Substitutions at the interface of a minibinder designed against an RbsD/FucU domain protein

The target was an RbsD/FucU domain-containing protein from Salinibacterium, possibly one domain of a longer chain. The site was a largely helical surface bordered by loops, and the binder was a 63-residue miniprotein. All structures were computed, and each change in binding described here is a prediction rather than a measurement.

Target sequence: MISAPIIHPPILSALAAAGHKSTIMIADAHFAAATTAGRRATVAYLNFTEGTPLTSDVLATLMQMVPFERYTSMVTPDGFHSPVSAEVEALLGSDVPHDLLEREEFYDLIRGDDLILCIVTGDTRRFANVLVTVGVNTRSTVS

Starting binder: NPYEYFTAKQQRNLLRGLLKLIEEYRAAGVKTKEDREALERLEQMLERAVEAFGEEMLEEVLQ

Structure prediction before any mutation:
């Protein structure tokens, strides 16, 4: 067993292949990943039981593996404010740009060729989805 | 624990973000079930973060 924040083989493989602007969908338990995720995406089902893992827990773990330069959420109906939005903002911080897209545009990104990974969580809350965009590693030494 | 490998910078950013958002929810007044759920989740995340990072990190952020 490797000593790393993530030990899931398909997820590790997808993250290793991720490049700048690759996207990762972290989906709630209601999301139809099998029929929606783009053909290039690895679909990983972590939804073992209701409520576990949460979208925010998956995000926190991914943040230890790859840098994220932006995140995207779907506009919710009638101004519904998803509790997951606050959790994601706390994790990524106000410095990371957040895009809000209408349903059609959001789904176009998930169907698109840039999506390398879709993780289905056990999060049963409404609209507990977030799309994160892989950034550039900034750990380089400044000369 | 999803916070186990957070760097010191990530630890400070998460604690500051949680404290700020919790204060904003409390100040605005929790009016909907969704707002209550969000506040409860943020408070649970703060508890987990303090457990993972330690009280000294929390005190540093509060100063």
């Amino acid at each position: 067993m490797i000593s790393a924040p993530i030990i899931h083989p398909p997820i590790l493989s997808a993250l290793a292949a991720a490049g700048h602007k690759s996207t990762i969908m972290i989906a709630d338990a209601h999301f139809a990943a099998a029929t929606t995720a783009g053909r290039r995406a690895t679909v990983a089902y972590l939804n073992f039981t209701e409520g576990t893992p949460l979208t925010s827990d998956v995000l926190a773990t991914l943040m230890q593996m790859v840098p994220f330069e932006r995140y995207t959420s779907m506009v919710t109906p009638d101004g519904f404010h998803s509790p997951v939005s606050a959790e994601v903002e706390a994790l990524l911080g106000s410095d990371v740009p957040h895009d809000l897209l209408e349903r059609e545009e959001f789904y176009d990104l998930i169907r698109g060729d840039d999506l390398i990974l879709c993780i289905v969580t056990g999060d049963t809350r409404r609209f507990a989805n977030v799309l994160v965009t892989v950034g550039v590693n900034t750990r380089s030494t400044v000369s | 624990n999803p916070y186990e490998y957070f760097t010191a910078k990530q630890q400070r950013n998460l604690l500051r973000g949680l404290l700020k958002l919790i204060e904003e929810y409390r100040a605005a007044g929790v009016k909907t079930k969704e707002d209550r759920e969000a506040l409860e989740r943020l408070e649970q995340m703060l508890e987990r973060a303090v457990e993972a990072f330690g009280e000294e990190m929390l005190e540093e952020v509060l100063q």

In the starting model, the binder's N-terminal loop, including P2, Y5 and F6, lay around target A60 and Q64. Its first helix set L14, L18, L21 and Y25 along target A86, E89, A90 and L91. Its second helix ran past target F80 and P83, with R41 and R48 forming salt bridges to target E87 and D57. Each variant was made from the running best, initially this design, and compared with it. Residues belong to the binder unless marked as the target's.

1. With F6M and L18K, computed binding went down sharply. F6 in the loop had rested against target A60, M63 and Q64, and L18 in the first helix against target A90. The variant could not be placed reliably, so its contacts were unknown. Losing the ring or bringing a charge to a nonpolar patch could each have been responsible.

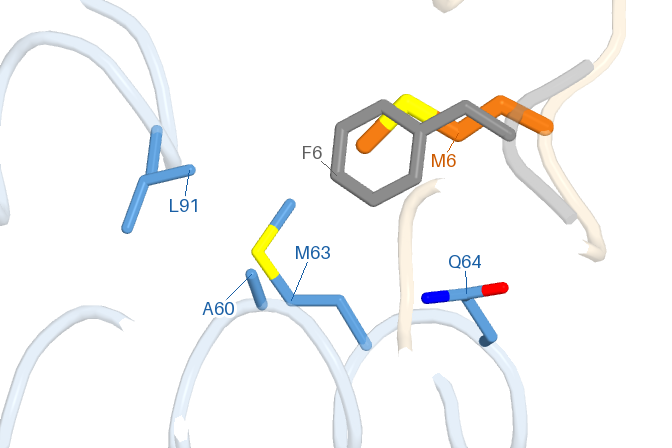
F6M laid onto the earlier pose near target A60, M63, Q64 and L91, with the old side chain gray, the new one orange and target residues blue. Only one of the repeated predictions is pictured each time, with dashes for its possible hydrogen bonds; the description keeps to bonds found in a majority of the models.

2. The E34G variant was expected to be a stronger binder and became the running best. E34, in the second helix, had leaned on target F80, whereas glycine made no lasting contact. R41 moved against target R125, while the loop's backbone hydrogen bonds to target Q64 and the contact of A38 with target P83 disappeared. These changes did not explain the gain.

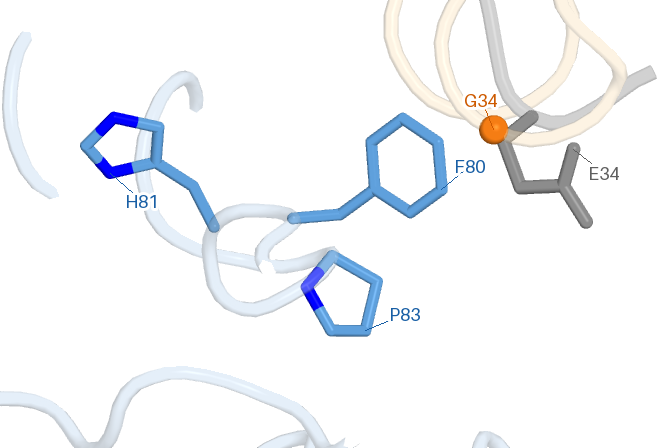
E34G beside target F80, H81 and P83.

3. Combining Y5F with L42M gave a much weaker predicted binder. F5 kept the tyrosine's contacts with target P5 and Q64 and regained a backbone hydrogen bond to the latter. In the second helix, M42 only grazed target A86, where leucine had been seated, and Y25 lost that alanine too. Disturbed packing there was a plausible cause, although neither substitution was tested alone.

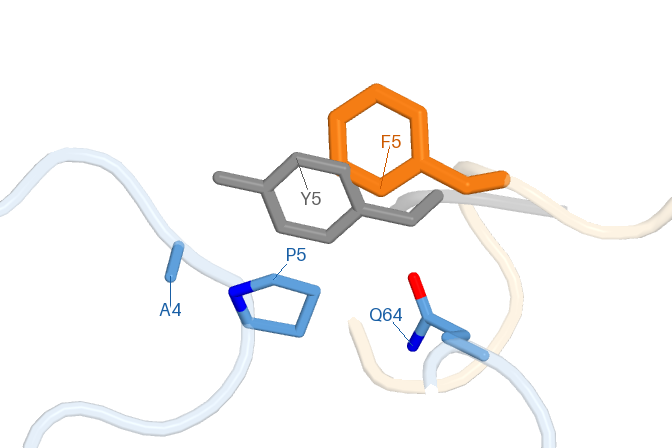
Y5F with target A4, P5 and Q64.

4. Computed binding went up with P2I and G17K, and both were carried forward. I2 lay against target A60 and T61, where proline had met target D57. In the first helix, G17 had scarcely reached target A90; lysine stretched across target E89, A90 and G93 and formed a salt bridge with the glutamate. Elsewhere, E37 and A38 met target P83, and R41 regained its salt bridge to target E87. A long, positive side chain seemed suited to this acidic edge, but the credit could not be divided.

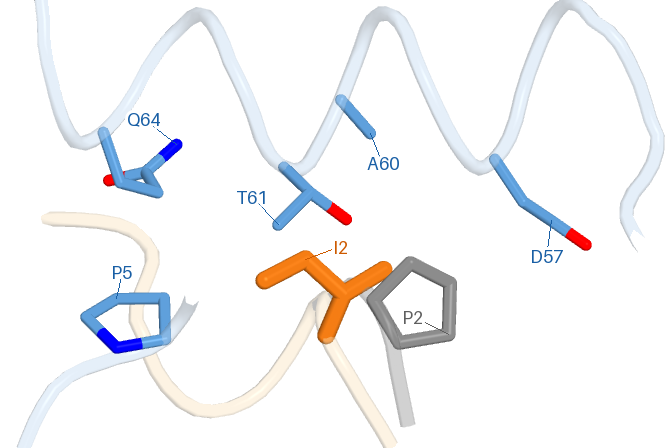
P2I among target P5, D57, A60, T61 and Q64.

5. The variant carrying Y3K and D35E was expected to bind far more weakly. Y3 in the loop had only brushed target A60 and L91, as D35 in the second helix had target H81. No dependable arrangement of the complex emerged. Such marginal contacts did not account for the loss, which may have reflected a role for either residue in shaping the binder.

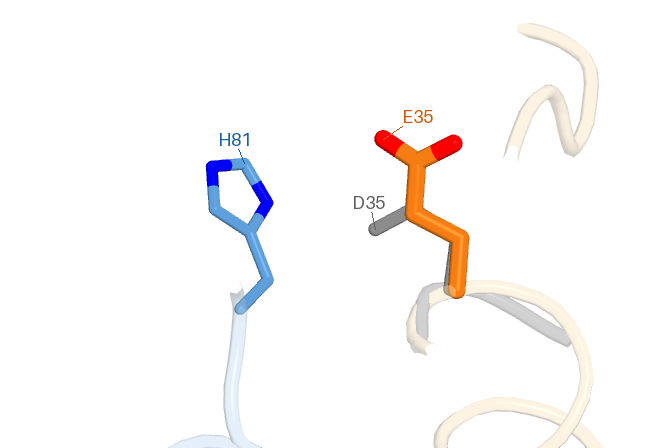
D35E laid onto the earlier pose beside target H81.

6. I2P together with R48M left computed binding about level, and the running best was retained. Proline exchanged the isoleucine's contacts with target A60 and T61 for target D57 and a backbone hydrogen bond to target Q64. M48, in the second helix, gave up the salt bridge to target D57. That bridge appeared dispensable, unless new hydrogen bonds from Y5 and Q10 to the target compensated for it.

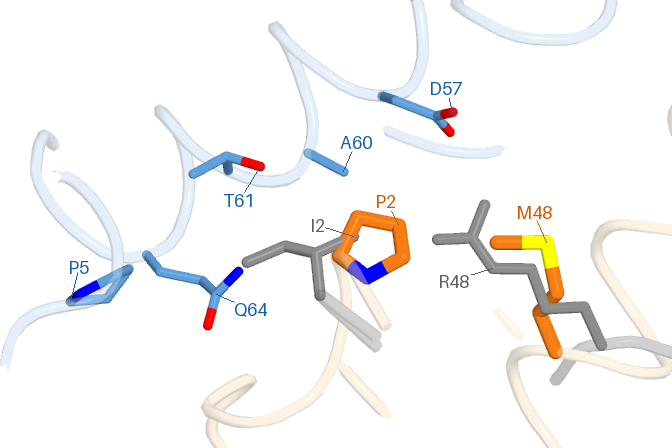
I2P and R48M near target D57, A60, T61 and Q64.

7. L21A alone brought computed binding down steeply. The leucine had extended from the first helix over target E89 and A90, which alanine was too short to reach steadily. K17 also lost its packing against target E89, Y25 left target A86, and E37 left target P83. The leucine's nonpolar bulk therefore seemed both to cover the target helix and to keep neighbouring side chains in position.

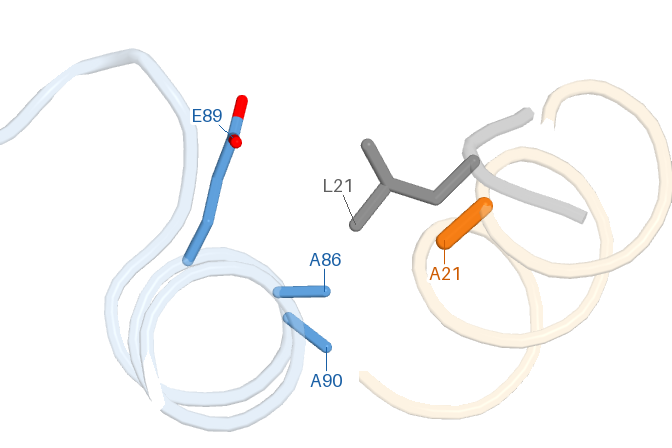
L21A opposite target A86, E89 and A90.

8. A far weaker binder was predicted for I2W with F6T. In the running best, I2 met target A60 and T61, and F6 sat among target A60, Q64 and L91. The variant's position on the target was unresolved. Threonine probably could not fill the ring's space, though tryptophan might also have crowded the loop.

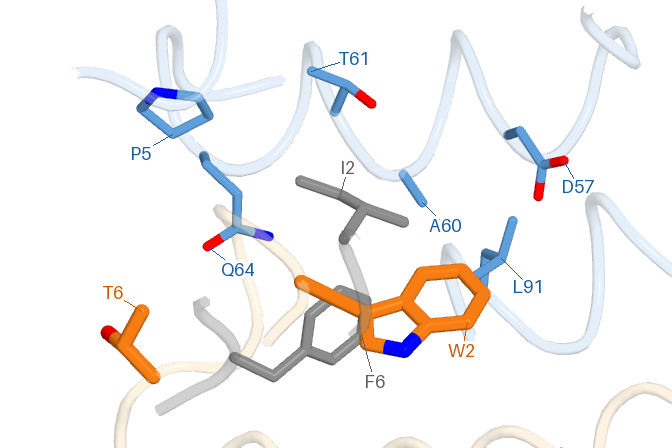
I2W and F6T laid onto the earlier pose near target A60, T61, Q64 and L91.

9. With I2P and Y5N, computed binding was essentially unchanged, and neither substitution was kept. P2 touched target D57 and A60 and again hydrogen-bonded to target Q64 through its backbone. N5 lost the tyrosine's contact with target P5 but stayed against target Q64, forming a hydrogen bond with it. Position 5 thus seemed not to need a ring. This second neutral result with proline also hinted that G17K had supplied the gain in variant 4.

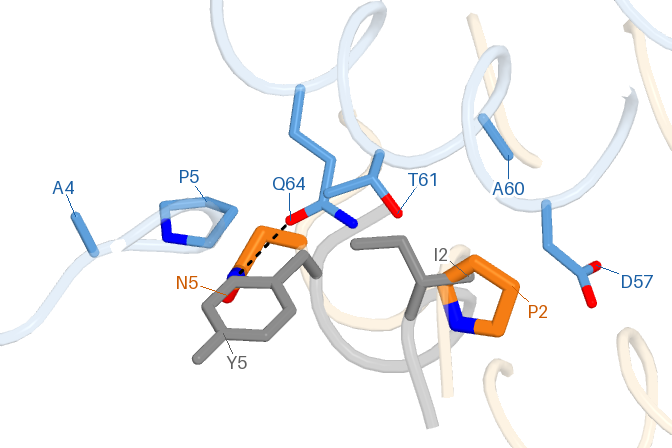
I2P and Y5N near target P5, D57, A60 and Q64.

10. Computed binding fell a long way with F6W and Y25H. W6 retained the phenylalanine's partners and added target M63, but I2 shifted from target A60 and T61 to target D57, and K17 lost target G93. In the first helix, the smaller, more polar H25 hardly reached target A86, which tyrosine had covered. Either a displaced loop or an uncovered alanine could have been costly.

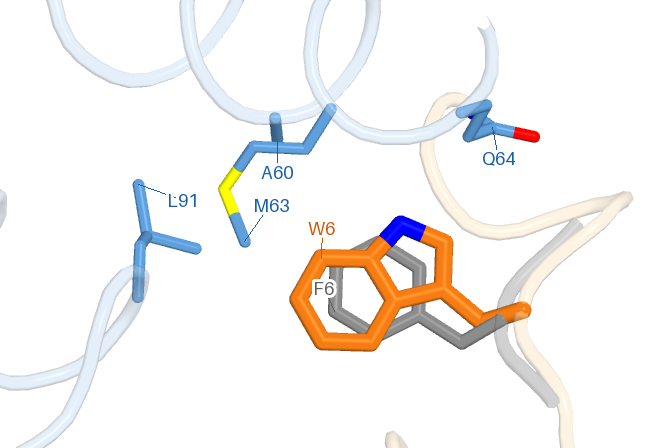
F6W with target A60, M63, Q64 and L91.

11. The pair L18R and Y25R was expected to produce a much weaker binder. These first-helix residues had covered target A90 and A86, respectively, and the variant could not be modelled on the target with any certainty. Alanine offers no partner for a charge, so the arginines were probably poorly accommodated. Both charged replacements of L18 had now accompanied large losses, though each came with another substitution.

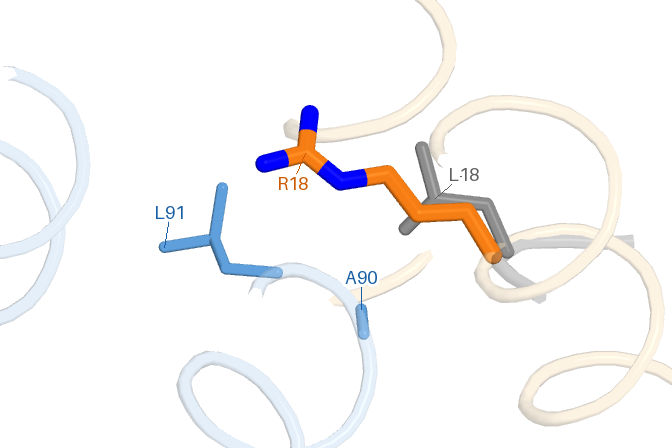
L18R laid onto the earlier pose beside target A90 and L91.

12. E37D with R41K, both in the second helix, sent computed binding down. The shorter D37 no longer held the glutamate's contact with target P83, and A38 lost that proline as well. K41 still lay against target E87 and near the like charge of target R125, but without the arginine's salt bridge. Both substitutions preserved charge, suggesting that reach and geometry mattered here.

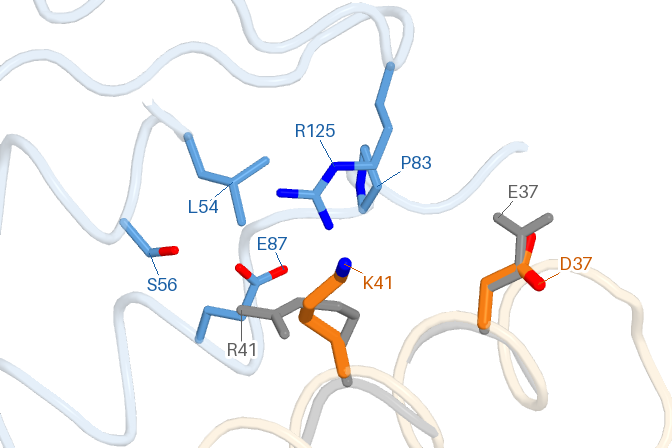
R41K and E37D near target P83, E87 and R125.

13. On its own, F6W was expected to bind much more weakly. Tryptophan again added target M63 to the contacts with target A60, Q64 and L91, while I2 slipped from target T61 to target D57 and K17 lost target G93. The larger ring probably pushed the binder out of register despite touching more of the target. This substitution could have accounted for the loss in variant 10 without Y25H.

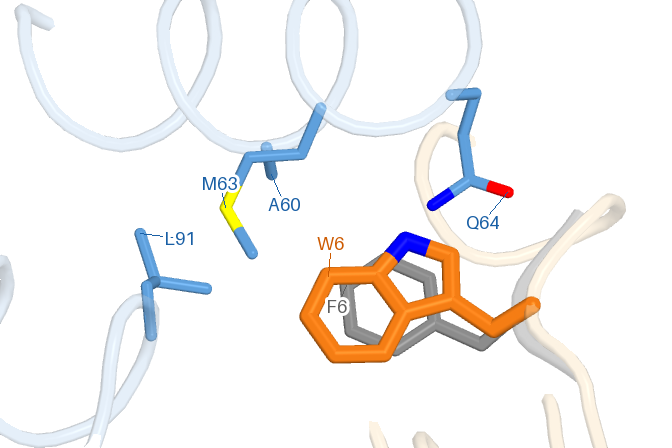
F6W alone among target A60, M63, Q64 and L91.

14. A large drop in computed binding followed Y25E with E37D. Neither new residue maintained a contact, so Y25's hold on target A86 and E37's on target P83 were both lost. L21 also drew away from target E89. The drop exceeded that of variant 12, which shared E37D, pointing tentatively to the cost of replacing a ring with an acid over a nonpolar patch.

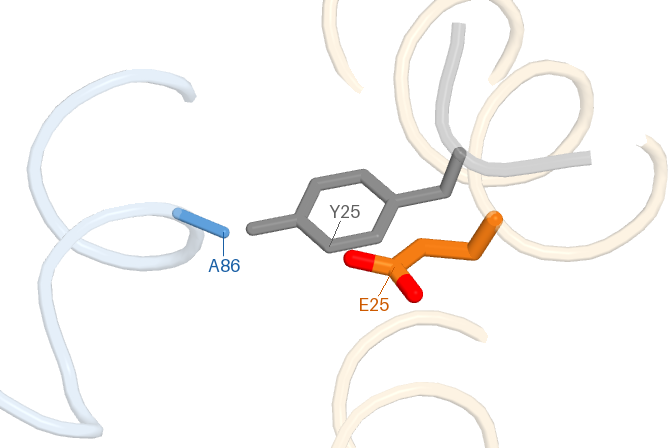
Y25E opposite target A86.

15. F6Y and Q10E together made for a far weaker predicted binder. Y6 kept target Q64 but lost target A60 and L91, and L14 lost target A90. In the first helix, Q10 had only skimmed target M63 and Q64, whereas E10 formed a salt bridge with target R139. The added hydroxyl may have been unsuited to the phenylalanine's nonpolar seat, or the new bridge may have pulled the helix aside.

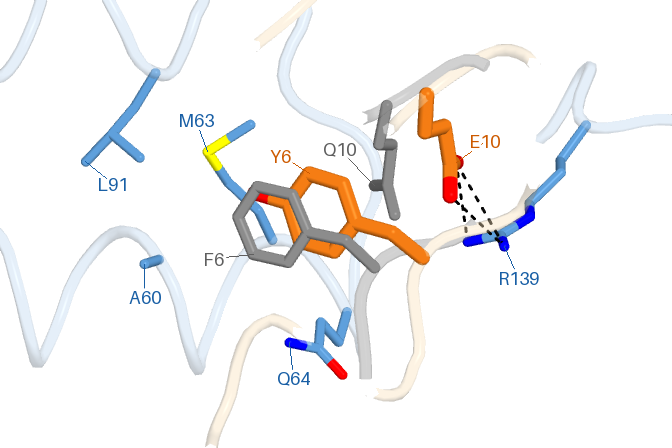
F6Y and Q10E with target A60, M63, Q64, L91 and R139.

16. With Y5E and G34E, computed binding went up, and the variant became the running best. E5 kept the contact with target Q64 and released target P5, while I2 gained target Q64. Glycine had been only loosely near target H81 and P83; the restored E34 lay against target F80 and P83. Since removing this glutamate had been favourable in variant 2, either Y5E supplied the gain or the intervening substitutions had changed what suited position 34.

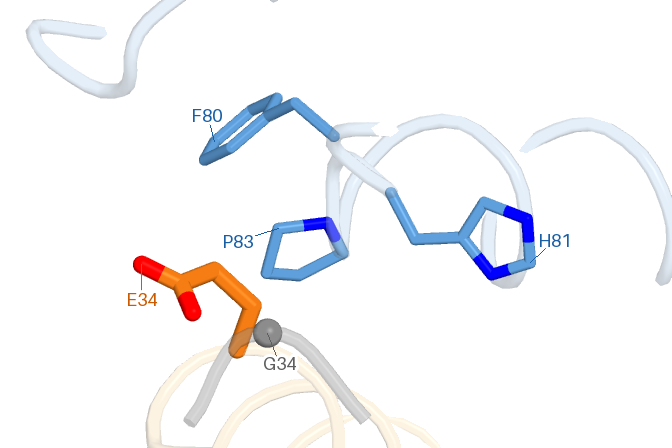
G34E beside target F80, H81 and P83.

17. The variant with Q10Y and N13L was expected to be a much weaker binder. In the first helix of the running best, Q10 hydrogen-bonded to target Q64, while N13 lay against target S94 and hydrogen-bonded to target D95. No reliable complex was obtained. Replacing both amides with larger, more hydrophobic groups probably disrupted this polar margin, although their separate effects were unknown.

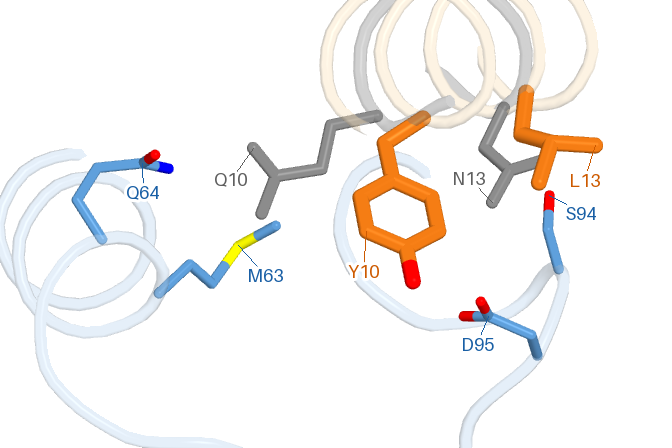
Q10Y and N13L laid onto the earlier pose near target M63, Q64, S94 and D95.

The best design overall was variant 16, which differed from the start by P2I, Y5E and G17K, position 34 having returned to glutamate. It was expected to be a far stronger binder than the starting design, and its interface was modelled with confidence.

Final binder: NIYEEFTAKQQRNLLRKLLKLIEEYRAAGVKTKEDREALERLEQMLERAVEAFGEEMLEEVLQ

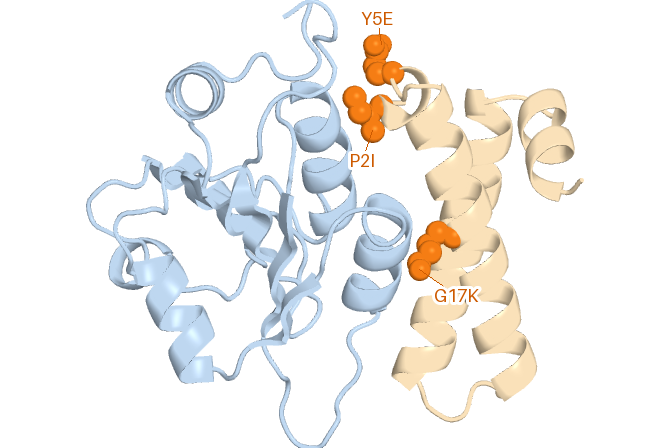
The final complex, with the target pale blue, the binder pale orange and side chains that differ from the start as orange spheres.

The predictions favoured a closely fitted nonpolar centre, with the clearest evidence at positions 6 and 21. Phenylalanine suited the seat formed by target A60, M63, Q64 and L91, and leucine supplied the reach to target E89 and A90. Paired substitutions also supported keeping L18, Y25 and L42 over target A90 and A86. L14 and M45 completed this surface but were never varied.

Around the centre, the models favoured polar side chains able to reach their partners: K17 for target E89, R41 for target E87, E37 for target P83 and R125, and the amides Q10 and N13 for target Q64 and D95. There was more latitude at positions 2, 5, 34 and 48. The predictions argued against enlarging F6 or shortening L21 and, less directly, against any other replacement tried at position 6, charges over the target's alanines, and hydrophobic groups at the polar margin.